Q: The target is an ArpU family transcriptional regulator from Pediococcus: MLQVNEKQTAQNTKALLKMYPRYKRIASRKFQDKLTTNALRQVRAIDESLKQLNELDAFILKNRFINGFKFNDVAKHVGLGTSRFSDYQKRALLEFAEVYTLDNLISLAGV

The starting design is a 73-residue minibinder: MSPATRRRRAFMIAAAILFALLNNAKKGRNLDEVRRTLAELMEAVEKSDLSDARKNRLRNLAKRVREALEAQQ

Predicted starting complex, target first:
């Protein structure tokens, strides 16, 4: 039976979001080529996916993985202990994986 | 398992399968199996208790699979 590998799905989402600043830099270049076009597609898809999340989920993902603020700093800012913040962060990563449609972030495990 | 958890899992599994079908269709691999699996999966999706929003997301993925299959003709 197929099941979702939530740990791997969350890691896939983290990896994608950490690339966003690089995609933004490539997409901002004046000379347009296939590389800038692909980077722009990624920026647009990530931006659109973040817009579909509730405010807290989007805030967590932007600050933790795009802006690179540390786990404890963002947890403190939103007023959560480490265990509860970890749960909210995992939820946000999985919600992003549900709405991001450019490529597959969802990992399956099973027979 | 709660009904909400079951529905979320079903959605994520269906989405992942559709992406796998899309990949095979783009590569021209296993096209008869892609067509059969797509039809069976989407029949189950339409009969399911998934939300309209989730069904629409799966329909959009299915449309991409069909377009990729047509490009192989």

Where do they meet?

A: The site combines the target's N-terminal residues with a helix and loop running from about Leu94 to Leu108. The binder's first helix lays mostly hydrophobic side chains across it, while its third helix contributes arginines. All structures and changes in binding here come from computation, not measurement. Each variant is compared with the parent, meaning the best design so far.

Q: What does F19M do in the binder's first helix?

A: It is far inferior by the score. Phe19 rests against the target's loop at Thr101, Asp103 and Asn104, and with methionine the binder cannot be placed reliably. A flexible chain may be a poor substitute for that flat ring.

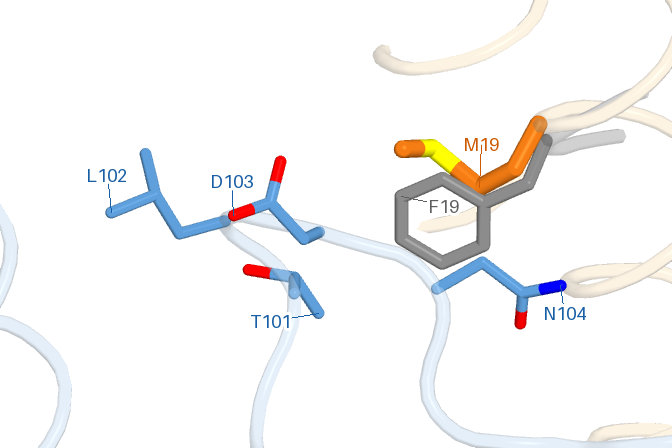
F19M beside target Thr101, Leu102, Asp103 and Asn104, with the old side chain gray, the new one orange and target residues blue. Throughout, dashed lines are the polar contacts of just the one model drawn; the text counts only contacts that most of the models share.

Q: And F11K, on the same helix?

A: The edit is computed to be unfavorable. Lysine lies against target Glu98, as phenylalanine does, and binder Arg57 gains a salt bridge to that glutamate. Complementary charge apparently fails to make up for the lost ring.

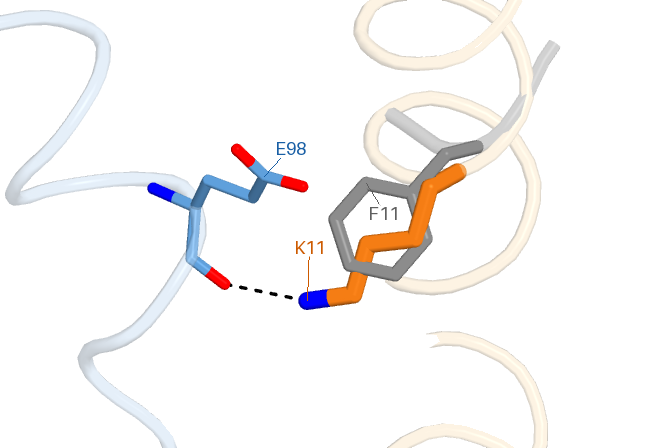
F11K next to target Glu98.

Q: How does A15H fare?

A: This variant is superior by the score and becomes the parent. Ala15, in the first helix, only grazes target Ile106, whereas histidine settles against it. Binder Phe19 also gains contact with target Leu102. The larger side chain probably fills space that alanine leaves empty.

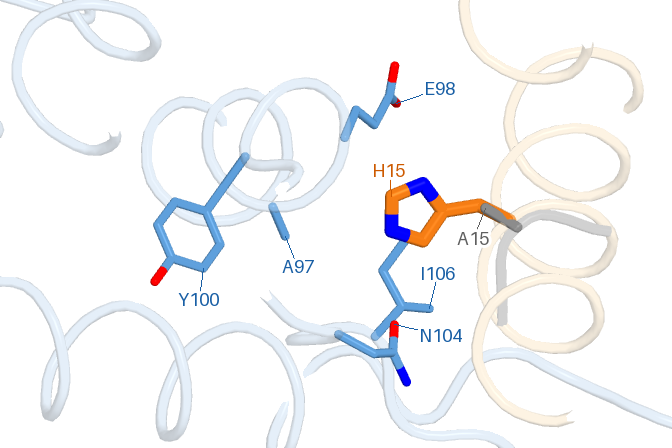
A15H among target Ala97, Glu98, Tyr100, Asn104 and Ile106.

Q: What about T5R?

A: The score is essentially unchanged, so Thr5 stays. Neither threonine nor arginine makes a lasting contact with the target from this spot early in the first helix.

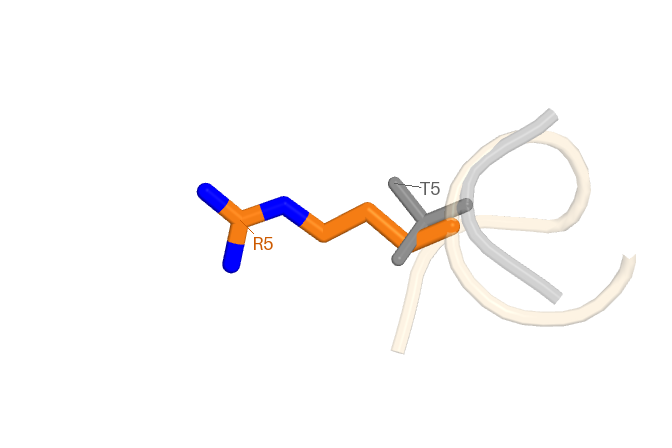
T5R, with no target residue near enough to be drawn.

Q: What happens with F19T?

A: It is computed to be strongly unfavorable. The parent's Phe19 touches the target loop from Thr101 through Asn104, while the threonine variant has no dependable binding arrangement. A small polar side chain presumably cannot cover the same surface.

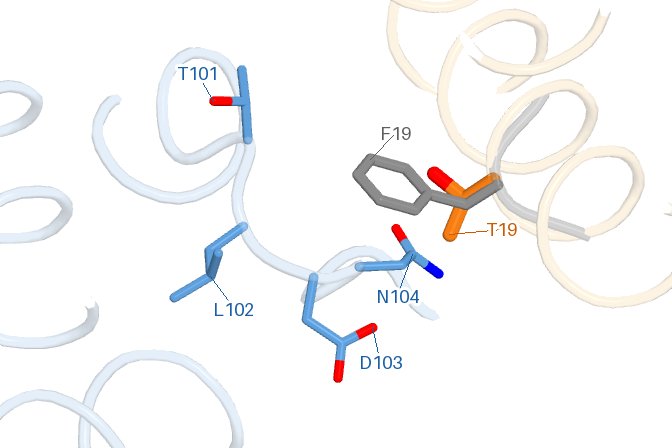
F19T, with the variant laid onto the parent's pose, near target Thr101, Leu102, Asp103 and Asn104.

Q: And R9N, in the first helix?

A: It scores about level with the parent and is not kept. Asparagine sits against target Val4, which arginine only brushes, and binder Met12 picks up target Leu94. These added contacts bring no clear gain in predicted binding.

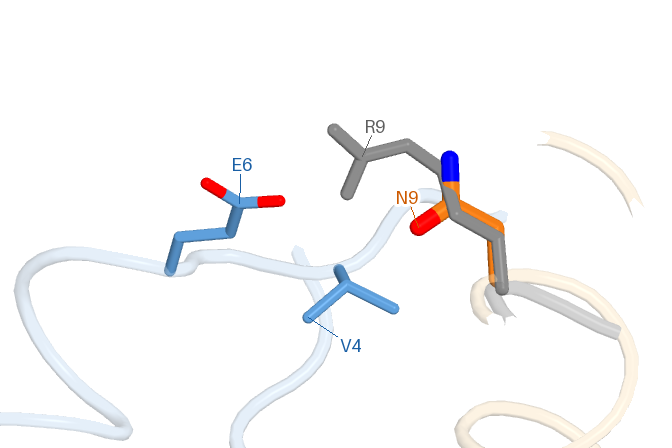
R9N beside target Val4 and Glu6.

Q: What comes of H15K?

A: Lysine is inferior by the score. It keeps the contact with target Ile106 and adds hydrogen bonds to the backbone of Ala97, Glu98 and Tyr100, while binder Arg8 bonds to the backbone of target Leu94. However, binder Met12 loses target Glu98, and binder Phe19 loses target Thr101. The new bonds may not repay the cost of stripping water from a charged amine.

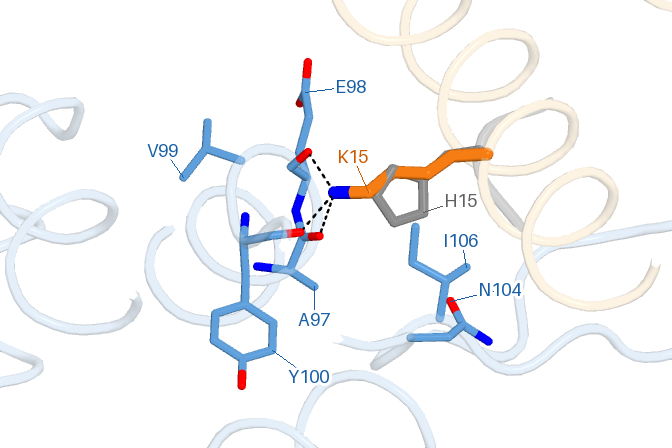
H15K among target Ala97, Glu98, Val99, Tyr100, Asn104 and Ile106.

Q: Over on the third helix, what does R64Y do?

A: By the score, it falls far below the parent. Arg64 donates a hydrogen bond to the backbone of target Thr101, whereas tyrosine finds no stable contact. Arginine's long, flexible reach seems suited to that backbone.

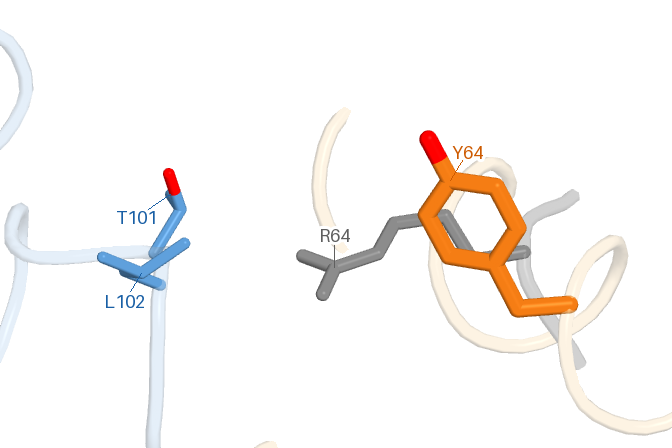
R64Y near target Thr101 and Leu102.

Q: Back on the first helix, how about A16I?

A: The computed effect is highly unfavorable. Ala16 nestles against target Ile106 and Leu108, and with isoleucine the complex becomes uncertain. The patch is hydrophobic, but it may lack room for a side chain this large.

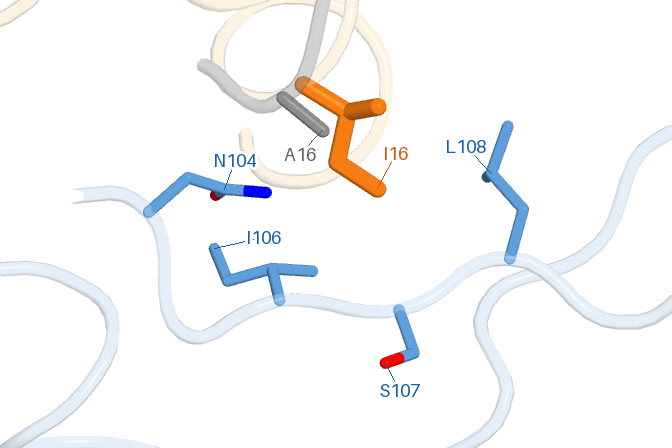
A16I beside target Asn104, Ile106, Ser107 and Leu108.

Q: Where does H15F land?

A: It roughly ties with the parent, so His15 remains. Phenylalanine keeps target Ile106 and adds Thr101, while binder Arg57 loses its hydrogen bond to target Gln52. Either flat ring appears to serve at this position.

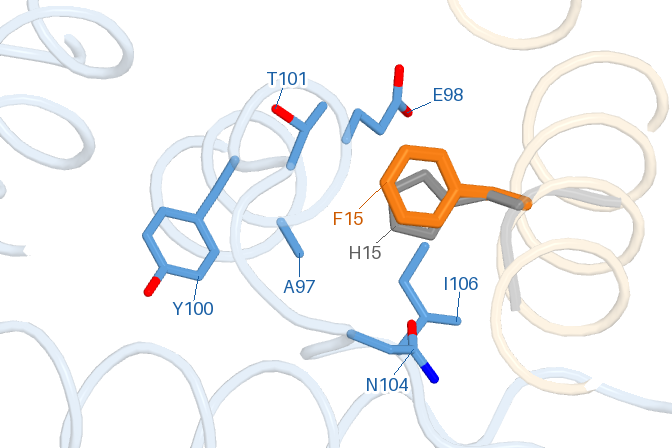
H15F among target Ala97, Glu98, Tyr100, Thr101, Asn104 and Ile106.

Q: And A16V?

A: Valine is computed to be favorable, and the parent now carries A15H and A16V. It touches target Ile106 and Leu108, as alanine does, and neighboring binder His15 gains a hydrogen bond to target Asn104. One carbon smaller than isoleucine, valine plausibly fills the space without crowding it.

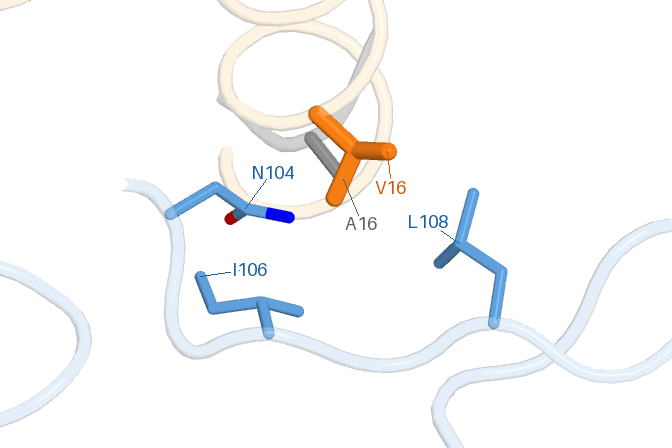
A16V beside target Asn104, Ile106 and Leu108.

Q: What does T5R do in this parent?

A: It makes no appreciable difference to the score and is left out. Threonine has no persistent partner, and arginine only skims target Glu6, apparently too loosely for the opposite charges to matter.

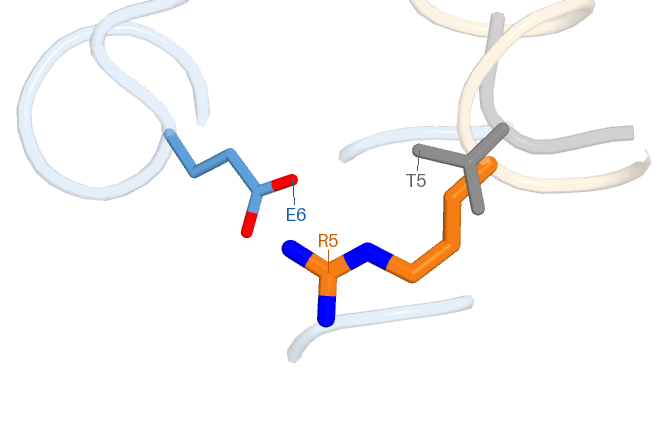
T5R near target Glu6.

Q: How does V16L compare?

A: It is markedly inferior by the score. Valine's fit against target Ile106 and Leu108 gives way to a complex with no trustworthy placement. Leucine and isoleucine branch differently yet fare alike, which points to a size limit.

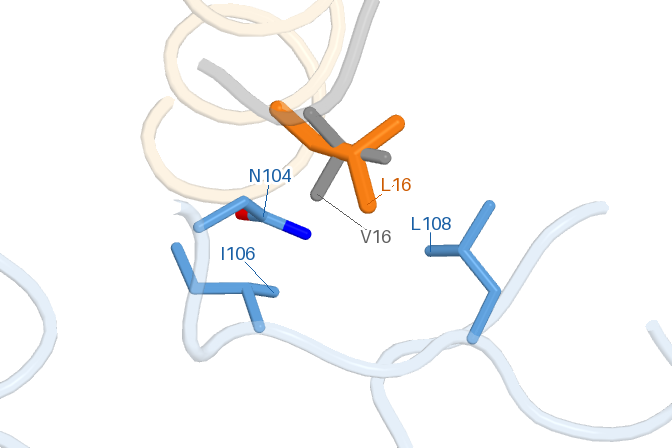
V16L beside target Asn104, Ile106 and Leu108.

Q: And H15K, with Val16 alongside?

A: It is again computed to be unfavorable. Lysine retains target Ile106 but trades histidine's hydrogen bond to Asn104 for bonds to the backbone of Ala97, Glu98 and Tyr100. As before, a ring seems to suit this spot better than a charged chain.

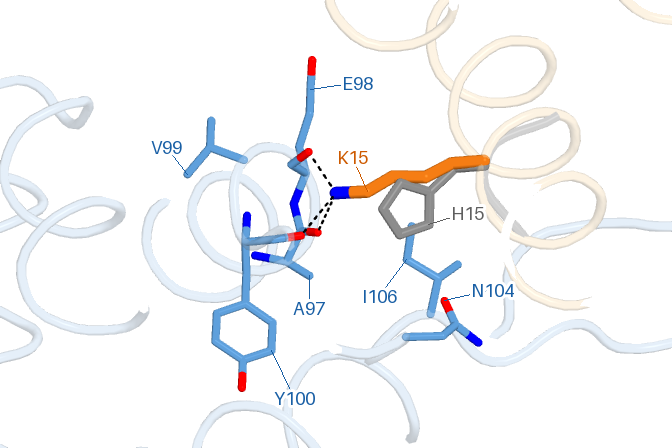
H15K in the Val16 parent, among target Ala97, Glu98, Val99, Tyr100, Asn104 and Ile106.

Q: What about R64Q?

A: Glutamine is inferior to arginine by the score. The hydrogen bond to the backbone of target Thr101 disappears, and no regular contact replaces it. Glutamine can donate hydrogen bonds, as tyrosine can, but both probably lack the reach or charge needed here.

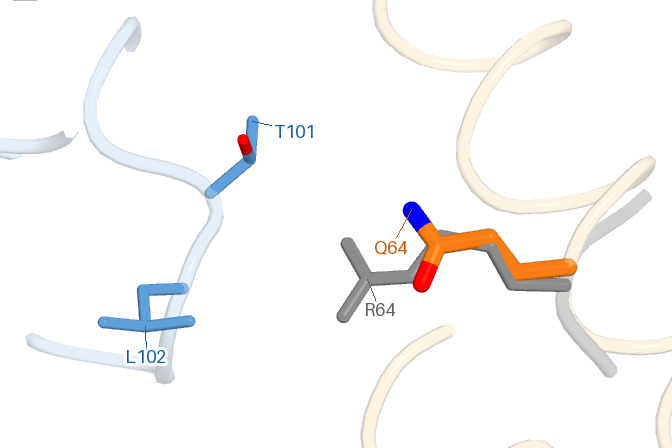
R64Q near target Thr101 and Leu102.

Q: What is the effect of R9H?

A: It is superior by the score and joins A15H and A16V in the parent. Before the edit, Arg9 lies against target Met1 and bonds to the backbone of Leu2. Histidine instead meets target Val4 and Glu6, forming a hydrogen bond to the latter, while binder Met12 exchanges target Glu98 for Leu94. R9N also brings the Val4 and Leu94 contacts without benefit, so Glu6 may make the difference, although the two edits have different parents.

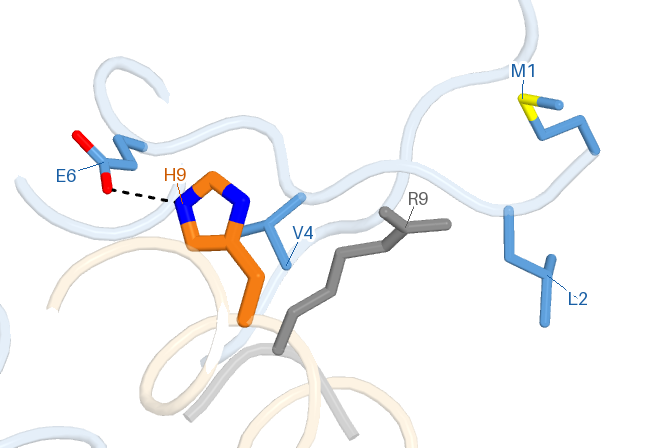
R9H beside target Met1, Leu2, Val4 and Glu6.

Q: And M12N, in the first helix?

A: That edit is computed to be very unfavorable. Met12 spans target Val4, Leu94 and Ile106, and with asparagine no convincing complex emerges. A short polar amide is likely a poor match for this hydrophobic cluster, which brings together both ends of the target chain.

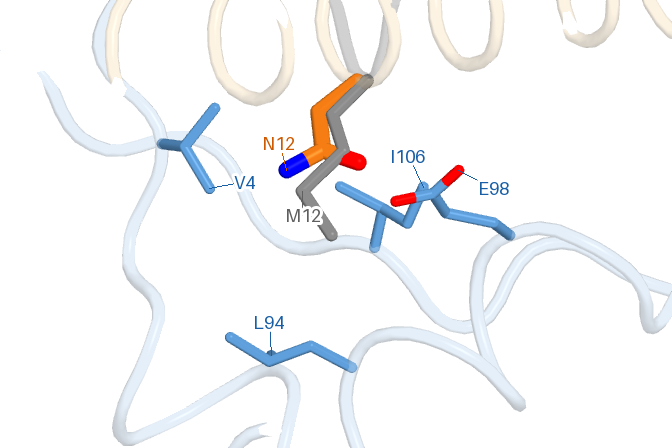
M12N, with the variant laid onto the parent's pose, near target Val4, Leu94, Glu98 and Ile106.

Q: How does F19Y turn out?

A: The variant is inferior by a wide margin in the score. Tyrosine adds only a hydroxyl, yet the binder shifts position, and the ring gives up target Thr101, Asp103 and Asn104 without finding a consistent partner. Binder His9 also stops resting against target Glu6. With methionine and threonine failing too, the loop seems to need both phenylalanine's shape and its nonpolar tip.

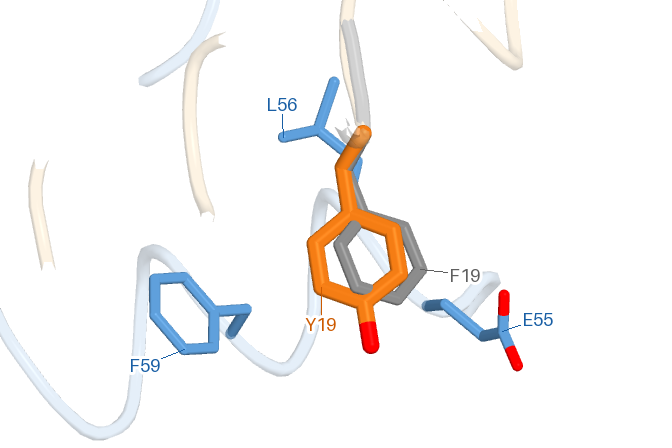
F19Y, with the old binder laid onto the new pose, near target Glu55, Leu56 and Phe59.

Q: What does L61K do in the third helix?

A: It is computed to be sharply unfavorable. Leu61 makes only glancing contact with target Thr101, and lysine forms a hydrogen bond to that residue's backbone. But binder Arg64 loses its own bond there, and binder His15 loses its bond to target Asn104. Lysine may be competing with arginine for the same partner.

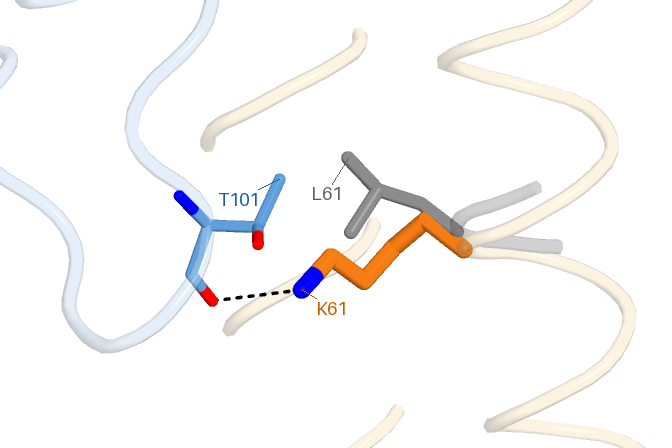
L61K next to target Thr101.

Q: Which design is best overall?

A: The one carrying R9H, A15H and A16V: MSPATRRRHAFMIAHVILFALLNNAKKGRNLDEVRRTLAELMEAVEKSDLSDARKNRLRNLAKRVREALEAQQ

It is far superior to the starting design by the score, and its interface is predicted with confidence.

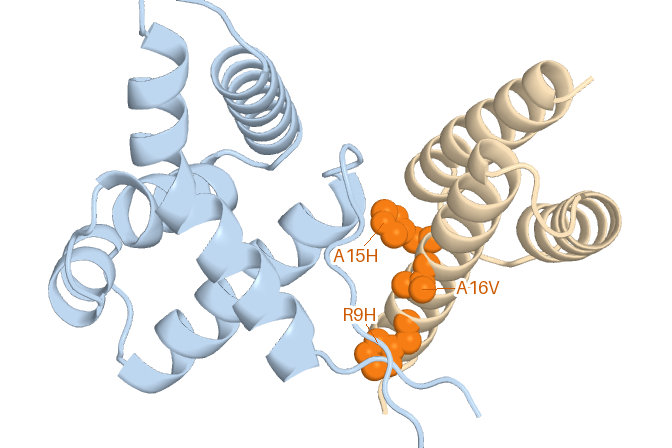
The whole final complex, with the target pale blue, the binder pale orange and the side chains changed by R9H, A15H and A16V as orange spheres.

Q: So what does this target want from a binder?

A: The predictions favor a closely fitted, largely hydrophobic face on the first helix. That means methionine at binder position 12 against target Val4, Leu94 and Ile106, valine at 16 against Ile106 and Leu108, and phenylalanine at 19 along the loop from Thr101 to Asn104. They also favor rings nearby: histidine or phenylalanine at 15, histidine at 9 facing target Glu6, and phenylalanine over lysine at 11.

On the third helix, they favor arginine at 64, reaching the backbone of target Thr101. Binder Arg8 and Arg54 form modelled salt bridges to target Glu6 and Glu98 respectively, though no variant tests them, and position 5 seems to matter little.

The predictions argue against leucine or isoleucine at 16, a short polar residue at 12, even a close substitute for Phe19, and lysine at 15 or 61, where new hydrogen bonds come at the expense of existing contacts.